# Side-chain changes in a minibinder for V-type ATP synthase subunit F

The target was bacterial V-type ATP synthase subunit F.

Target sequence: MVEKIAVIGDKDSVLAFRSVGVEVFDATTASEAKALVRKLSQEQYAVVIIAENLAEQIPDVLEKVKTQSFPAIVPIPTTAESSGFGMKGIKNNVEKAIGIDIIFNKEDKQ

Starting minibinder: SRLYEFRETLRRVKKTASERALKLVAAILVTFYIREYEERTDDPDEIRAFIAALQAIRDEILN

Predicted structure:
């Protein structure tokens, strides 16, 4: 079963994802993002999350990866406004989901 | 629209990922899409409707 999740984006914008079990890969240019998408598409990732500003610059690479069963490419908005308020909200929402899943997923009773 | 994109993205993730990964992706997308929507929309009723629609799609896909 393929279960790993990666995120590609500017480190300052995406570092919080590490706290919820997502592997973080720093990219700020289209060249860096292309290289990472190509590399990660050859590995056992179920999902590769990518900042939309990078995804928009590499449509050819993303279209090629879409012909594969995995990884699923998931664009997210990580604009200039992502440096402040939004990251706190992300941590809170993801920590709730992860905490509930990780701690009680094996119990099944909720 | 983001609602359409949300549904299609979750469907793709569901095909290959564990339920835990799917829940994680859904939580991430909901958070980012709401923030983006709030930046361009001031009406609290519209925001609540958008959130409810995202939640309905999530529940549809997870169930």
């Amino acid at each position: 079963m393929v279960e790993k999740i990666a995120v590609i984006g500017d480190k300052d914008s995406v570092l919080a994802f590490r706290s919820v079990g997502v592997e973080v890969f720093d990219a700020t240019t289209a060249s860096e993002a292309k290289a990472l998408v190509r590399k990660l598409s050859q590995e056992q990732y179920a999902v590769v999350i990518i900042a939309e500003n990078l995804a928009e610059q590499i449509p050819d690479v993303l279209e090629k990866v879409k012909t594969q069963s995995f990884p699923a490419i998931v664009p997210i908005p990580t604009t200039a406004e992502s440096s402040g308020f939004g990251m706190k909200g992300i941590k809170n929402n993801v920590e709730k989901a992860i905490g509930i899943d990780i701690i009680f997923n094996k119990e099944d009773k909720q | 629209s983001r609602l359409y994109e949300f549904r299609e993205t979750l469907r793709r993730v569901k095909k290959t990922a564990s339920e835990r990964a799917l829940k994680l992706v859904a939580a991430i997308l909901v958070t980012f899409y709401i923030r983006e929507y709030e930046e361009r929309t001031d009406d609290p009723d519209e925001i609540r409707a958008f959130i409810a629609a995202l939640q309905a799609i999530r529940d549809e896909i997870l169930n």

All structures and outcomes here were predicted by computation, and no affinity was measured.

## 1. R2S/K23R

In the binder's first helix, Arg2 formed a salt bridge with target Glu52, while Lys23, in the second helix, made no stable contact. The candidate ranked far worse than the starting design, which remained the current lead. Neither new residue engaged the target, and binder Val25 lost its contact with target Val74. Removal of the salt bridge was the likeliest cause.

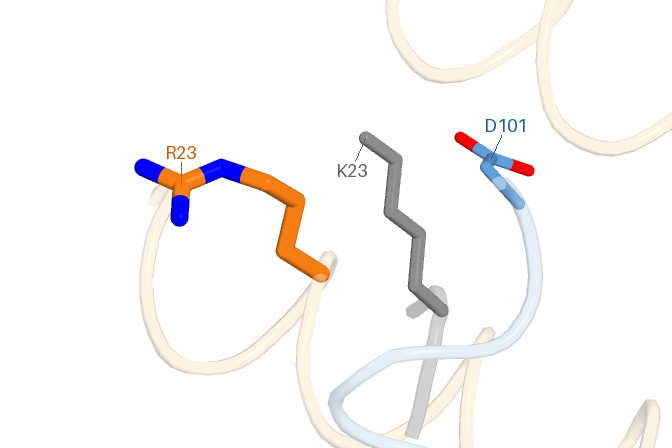
K23R near target Asp101, with the old side chain in gray, the new one in orange and the target in blue. Each close-up shows one of several predicted models, with close polar atoms joined by dashes; the description keeps to bonds found in a majority of the models.

## 2. I28Y/Y33L

Along the second helix, Ile28 lay against target Phe17 and Tyr33 against target Pro77. Changing both was expected to hurt greatly. No reliable binding arrangement was predicted, so the cause was uncertain, although tyrosine may have been too bulky for position 28.

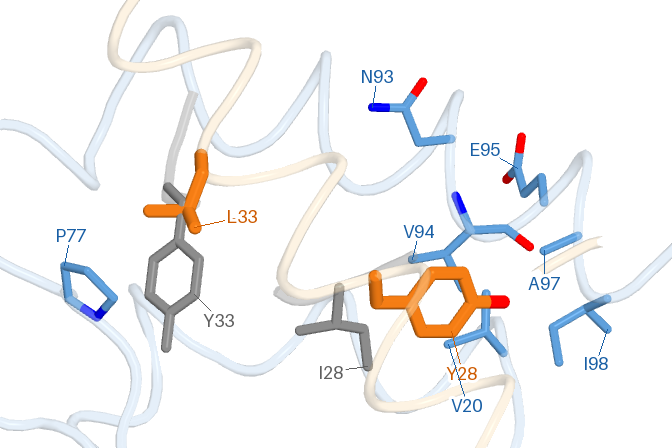
I28Y/Y33L overlaid on the earlier design's pose, with target Val20, Pro77, Val94 and Ile98.

## 3. A27T/L29W

Binder Ala27 grazed target Asn93 and Ala97, and Leu29 rested on Val74 in a target strand. This candidate ranked worse. Thr27 packed against Asn93 and Val94, but Trp29 only brushed Val74. Despite some gains nearby, binder Arg12 lost its hydrogen bond to the backbone of target Ile73. The large indole may have disturbed the fit along the strand.

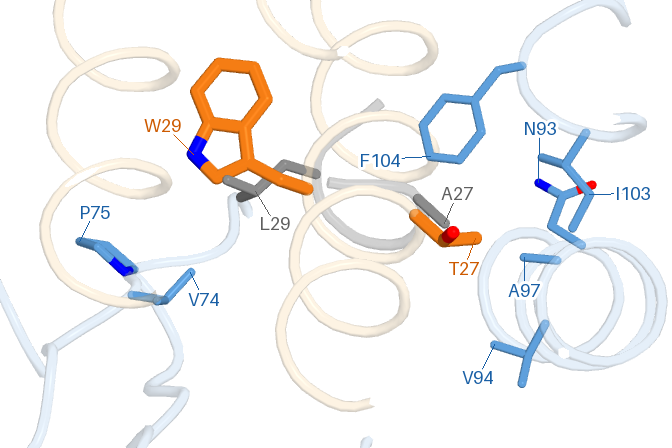
A27T/L29W with target Val74, Pro75, Asn93 and Val94.

## 4. R2Q/E19D

These changes replaced Arg2, the partner of target Glu52, and Glu19, a second-helix residue with no consistent target contact. The result ranked far below the current lead. Neither Gln2 nor Asp19 held a contact. Glutamine is polar but uncharged, so the missing salt bridge again offered the simplest explanation.

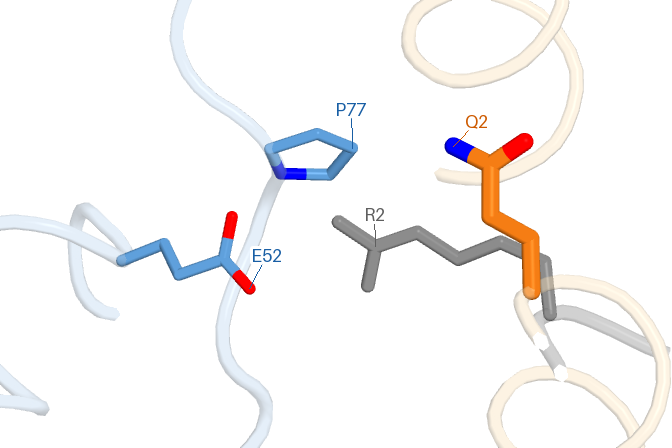
R2Q with target Glu52 and Pro77.

## 5. T31F/E36I

Binder Thr31 touched target Gly89 and Ile90 and hydrogen-bonded to Asn93. Glu36, also in the second helix, lay on target Pro77, near the like-charged Glu52. The pair of changes was expected to hurt. Ile36 kept the proline contact without the repulsion, but Phe31 retained only Ile90, and binder Leu24 lost target Val94. Poorer seating against that target helix may have outweighed any electrostatic benefit.

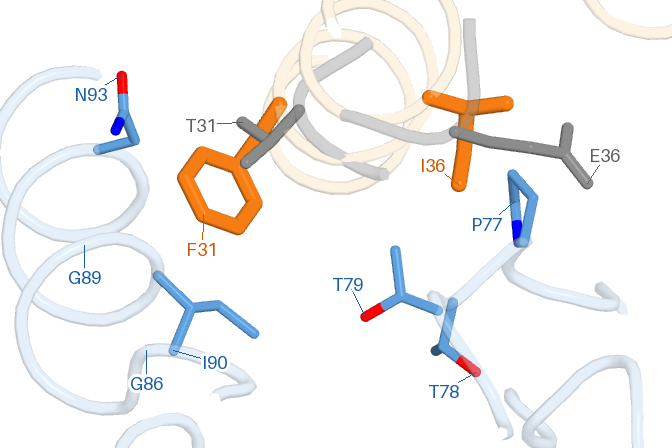
T31F/E36I with target Pro77, Gly89, Ile90 and Asn93.

## 6. T9I/F32R

Thr9, in the first helix, contacted target Val74. Phe32, in the second, sat among target Phe17, Ile76, Pro77 and Ile90. The candidate ranked much worse and could not be placed on the target with confidence. Burying a long, charged arginine among nonpolar groups would be costly, though a contribution from T9I could not be excluded.

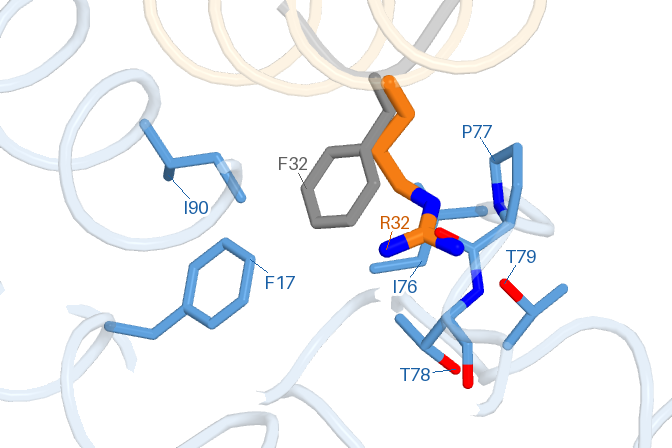
F32R superimposed on the earlier design's pose, with target Phe17, Ile76, Pro77 and Ile90.

## 7. T9F/R12F

Both first-helix residues addressed one target strand, Thr9 by packing on Val74 and Arg12 by hydrogen-bonding to the Ile73 backbone. With phenylalanine at both positions, the design ranked worse. Phe9 met target Pro75 and Phe12 met Ala72, while binder Ser18 gained a backbone hydrogen bond to target Glu3. These contacts apparently did not compensate for the original ones.

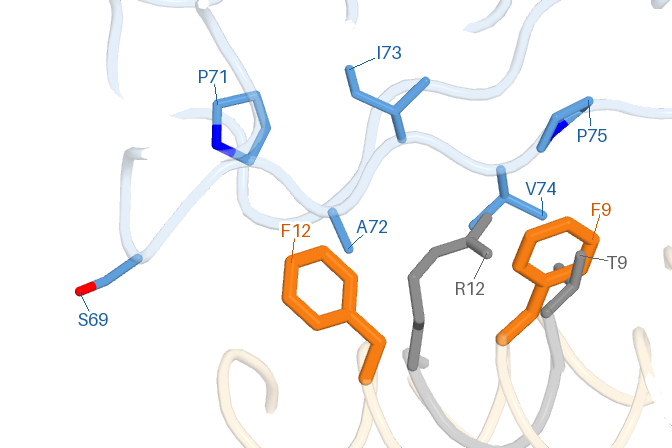
T9F/R12F with target Ala72, Ile73, Val74 and Pro75.

## 8. R2N/V25I

Binder Arg2 paired with target Glu52, and Val25, in the second helix, fitted against the target's strand residues Val47 and Val74. These changes were expected to hurt severely, and the model found no dependable pose. Asparagine could not supply a salt bridge, so the failure said little about isoleucine at position 25.

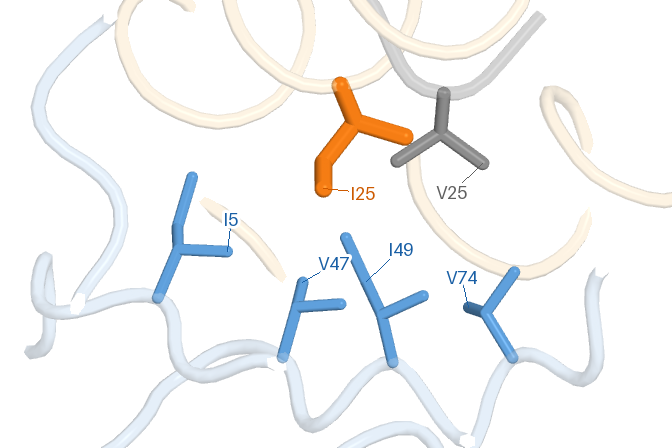
V25I with target Ile5, Val47, Ile49 and Val74.

## 9. R20K/R35I

Early in the second helix, Arg20 skimmed target Glu3 and Ile102; farther along, Arg35 lay against target Ser82 and Gly86. The ranking scarcely moved, and the current lead was retained. Lys20 made no lasting contact and Ile35 only grazed target Ala80, suggesting that neither arginine contributed much in this pose.

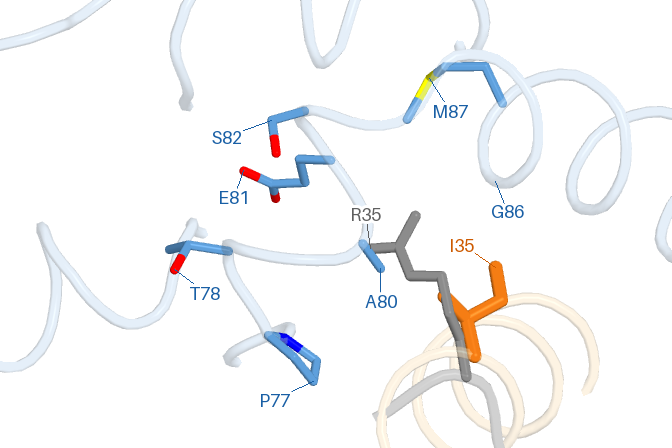
R35I with target Ala80, Ser82 and Gly86.

## 10. R2K/A17W

Lysine replaced Arg2, the partner of target Glu52, and tryptophan replaced Ala17, a loop residue lightly touching target Val2 and Ala46. The candidate ranked far worse, with no trustworthy pose. Lysine preserved the charge but may have lacked arginine's reach and geometry. Alternatively, tryptophan may have crowded the loop against the target.

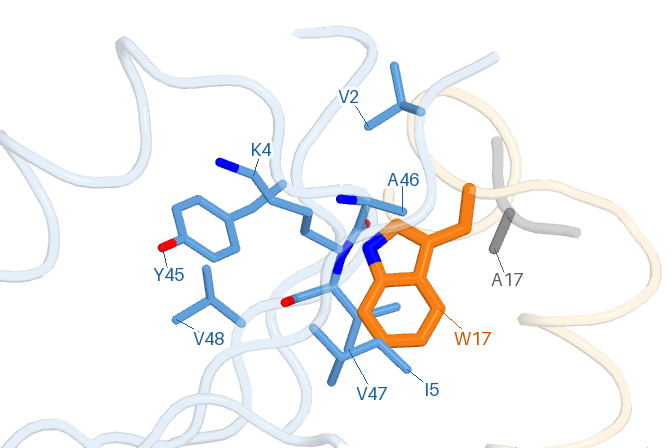
A17W laid onto the earlier design's pose, with target Val2, Ala46 and Val47.

## 11. L24I/F32A

In the second helix, Leu24 contacted target Ile5, Val20 and Val94, and Phe32 contacted Phe17, Ile76, Pro77 and Ile90. This candidate ranked better and became the current lead.

Ile24 kept only Ile5, and Ala32 lay against Pro77 and Phe85. Between them, however, binder Ile28 gained target Ile49 and Leu29 gained Ile76. Removing the aromatic ring may have let the helix settle closer to the target's strands, although the two changes were not tested separately.

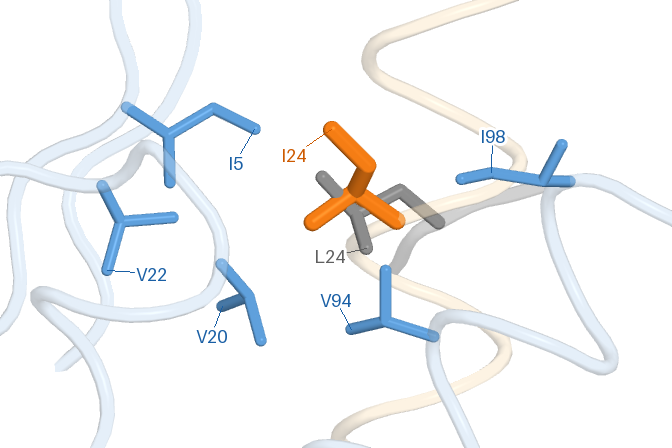
L24I with target Ile5, Val20, Val22 and Val94.

## 12. I28Y/A32L

In the current lead, Ile28 touched target Phe17 and Ile49, and Ala32 touched Pro77 and Phe85. Enlarging both was expected to hurt considerably. Tyr28 kept Phe17 but exchanged Ile49 for Ile90, while Leu32 met Ile76, Pro77 and Ile90. The added bulk probably undid the closer seating, consistent with the earlier poor result for a candidate containing I28Y.

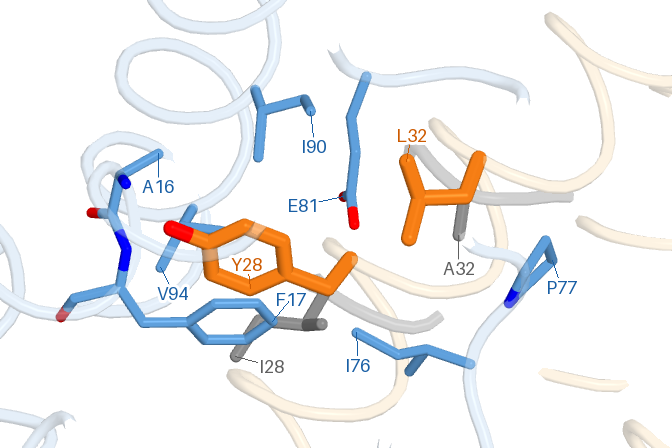
I28Y/A32L with target Phe17, Ile76, Pro77 and Ile90.

## 13. A27E/D59L

Binder Ala27 now rested on target Asn93, whereas Asp59, in the third helix, had no regular partner. The candidate ranked about level with the current lead and was not kept. Glu27 only brushed target Val94, Leu59 stayed clear of the target, and binder Thr31 lost its hydrogen bond to Asn93. Contacts with that asparagine therefore seemed dispensable.

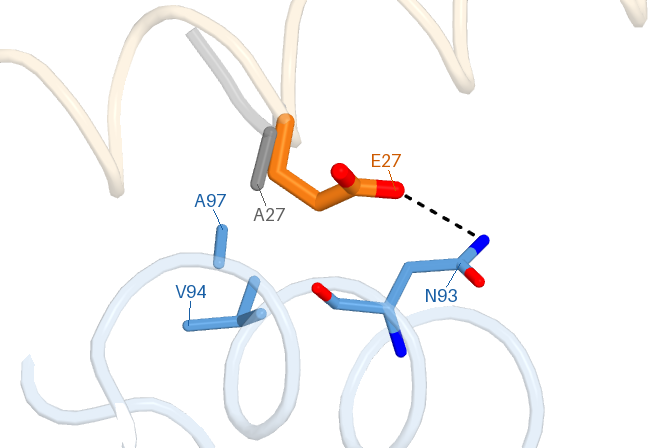
A27E with target Asn93, Val94 and Ala97.

## 14. T31S/R58L

Binder Thr31 hydrogen-bonded to target Asn93, and Arg58, in the third helix, grazed target Phe104. The changes were expected to make little difference and were not carried forward. In a shifted pose, Ser31 still bonded to Asn93, Leu58 packed against target Ile98, and binder Glu38 formed a salt bridge with target Lys96. The contacts did not explain why these gains brought no advantage.

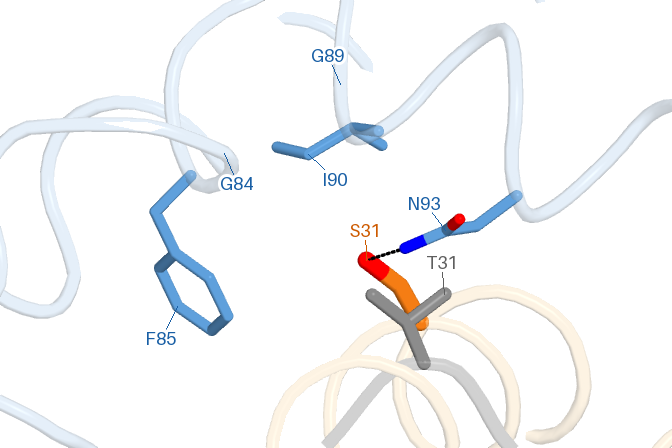
T31S with target Gly89, Ile90 and Asn93.

## 15. A21T/L29V

Near the start of the second helix, Ala21 lay on target Ile5, and two turns later Leu29 lay on Val74 and Ile76. The pair was expected to help, and this candidate became the current lead.

Thr21 kept Ile5 and added a hydrogen bond to target Glu3, a suitable use of a side chain bearing both methyl and hydroxyl groups. Val29 touched its partners only lightly. As the pose shifted, binder Ser18 also bonded to Glu3 and Ile28 gained target Val20 and Val22, while Ala27 and Thr31 released Asn93. The new polar contacts and fuller enclosure of Ile28 plausibly acted together.

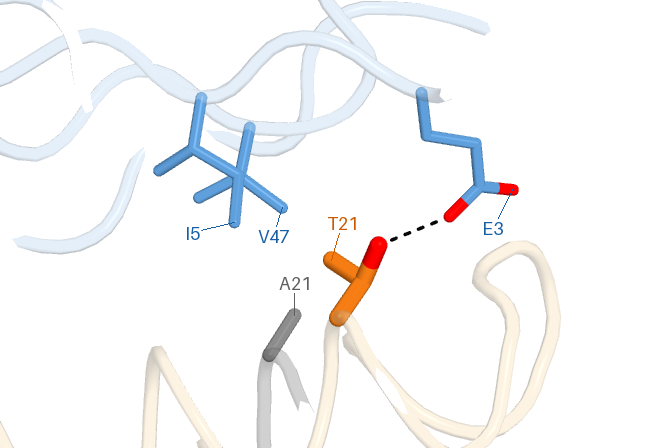
A21T with target Glu3, Ile5 and Val47.

## 16. R2A/V29A

Binder Arg2 now touched target Pro77 as well as pairing with Glu52, and Val29 skimmed Val74 and Ile76. Truncating both gave a design that ranked worse. Ala2 made no stable contact and Ala29 grazed only Ile76. The binder shifted, with Ile28 losing target Val22 and Thr31 losing Phe17 and Val94 while regaining Asn93. The lost salt bridge and looser packing were both plausible causes.

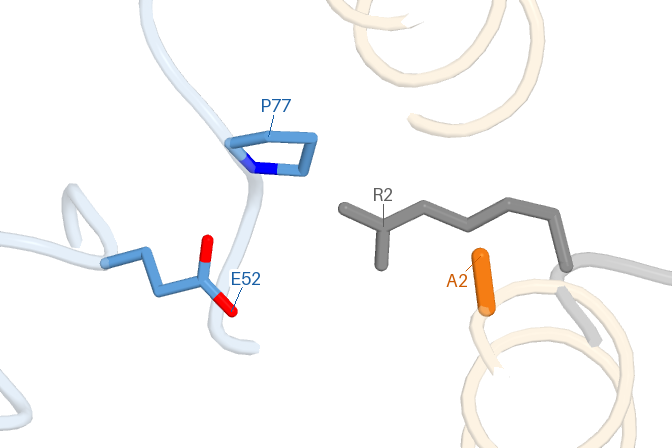
R2A with target Glu52 and Pro77.

## 17. R12W/I28V

Binder Arg12 hydrogen-bonded to the backbone of target Ile73, and Ile28 nestled among Phe17, Val20, Val22 and Ile49. The candidate ranked essentially the same, leaving the current lead in place. Trp12 just reached target Ala72, and Val28 kept Phe17 and Ile49. A smaller aliphatic residue thus appeared tolerable at position 28, and the Arg12 bond did not appear essential.

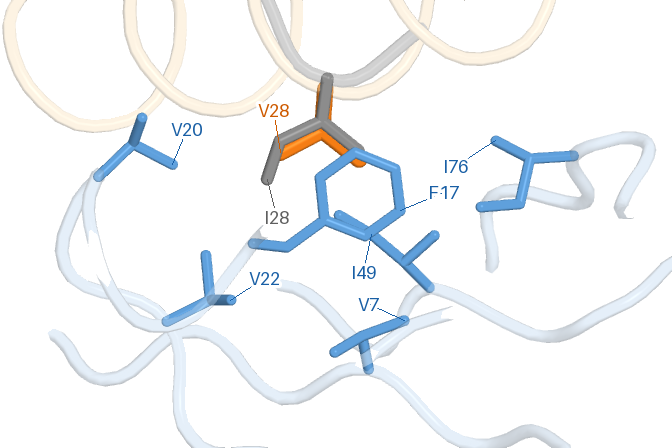
I28V with target Phe17, Val20, Val22 and Ile49.

## 18. E5K/R12W

In the first helix, Glu5 sat near the similarly charged target Glu52, and Arg12 bonded to the Ile73 backbone. These changes were expected to hurt. Lys5 did form a salt bridge with Glu52, and Trp12 packed against target Lys66, Ala72 and Ile73, but the pose shifted and binder Thr31 lost target Val94. Since R12W had been tolerated alongside I28V, the charge reversal may have drawn the binder into a poorer position.

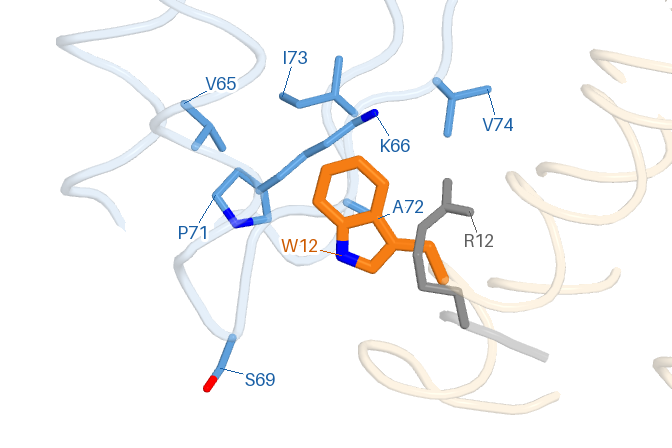
R12W with target Lys66, Ala72 and Ile73.

## The final design

Candidate 15 was the best overall. It carried A21T/L24I/L29V/F32A, ranked far better than the starting design and had a confidently predicted interface.

Final minibinder: SRLYEFRETLRRVKKTASERTLKIVAAIVVTAYIREYEERTDDPDEIRAFIAALQAIRDEILN

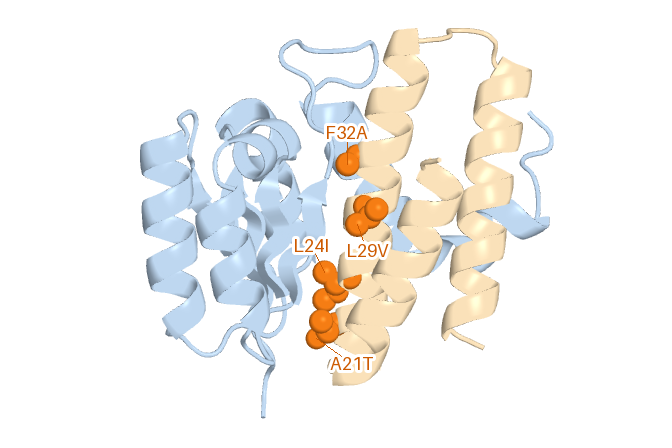
The final complex, with the target in pale blue, the binder in pale orange and the side chains that differ from the start as orange spheres.

## What the predictions favor

Because every candidate combined two changes, the preferences at individual positions were inferences. The binder's second helix carried most of the interface, and the predictions favored small or branched side chains along it. Ile24 and Val25 covered the target's strand residues Ile5, Val47 and Val74, while Ile28 filled the hydrophobic site formed by Phe17, Val20, Val22 and Ile49. Valine suited binder position 29, threonine position 31 beside target Ile90 and Val94, and alanine position 32 beside target Ile76 and Pro77.

Polar contacts flanked this core. Binder Ser18 and Thr21 hydrogen-bonded to target Glu3, and Arg2 paired with Glu52. Every candidate that replaced Arg2 ranked lower, even with lysine. In the first helix, the predictions also favored keeping Thr9 against target Val74, whereas Arg12 seemed more replaceable.

The main things to avoid were loss of Arg2, aromatic bulk at binder positions 28, 29 and 31, and a large or charged residue at 32. Candidates that removed the like charges of Glu5 or Glu36 near target Glu52 also ranked worse. The predictions favored a well-seated second helix over contacts that merely looked attractive in isolation.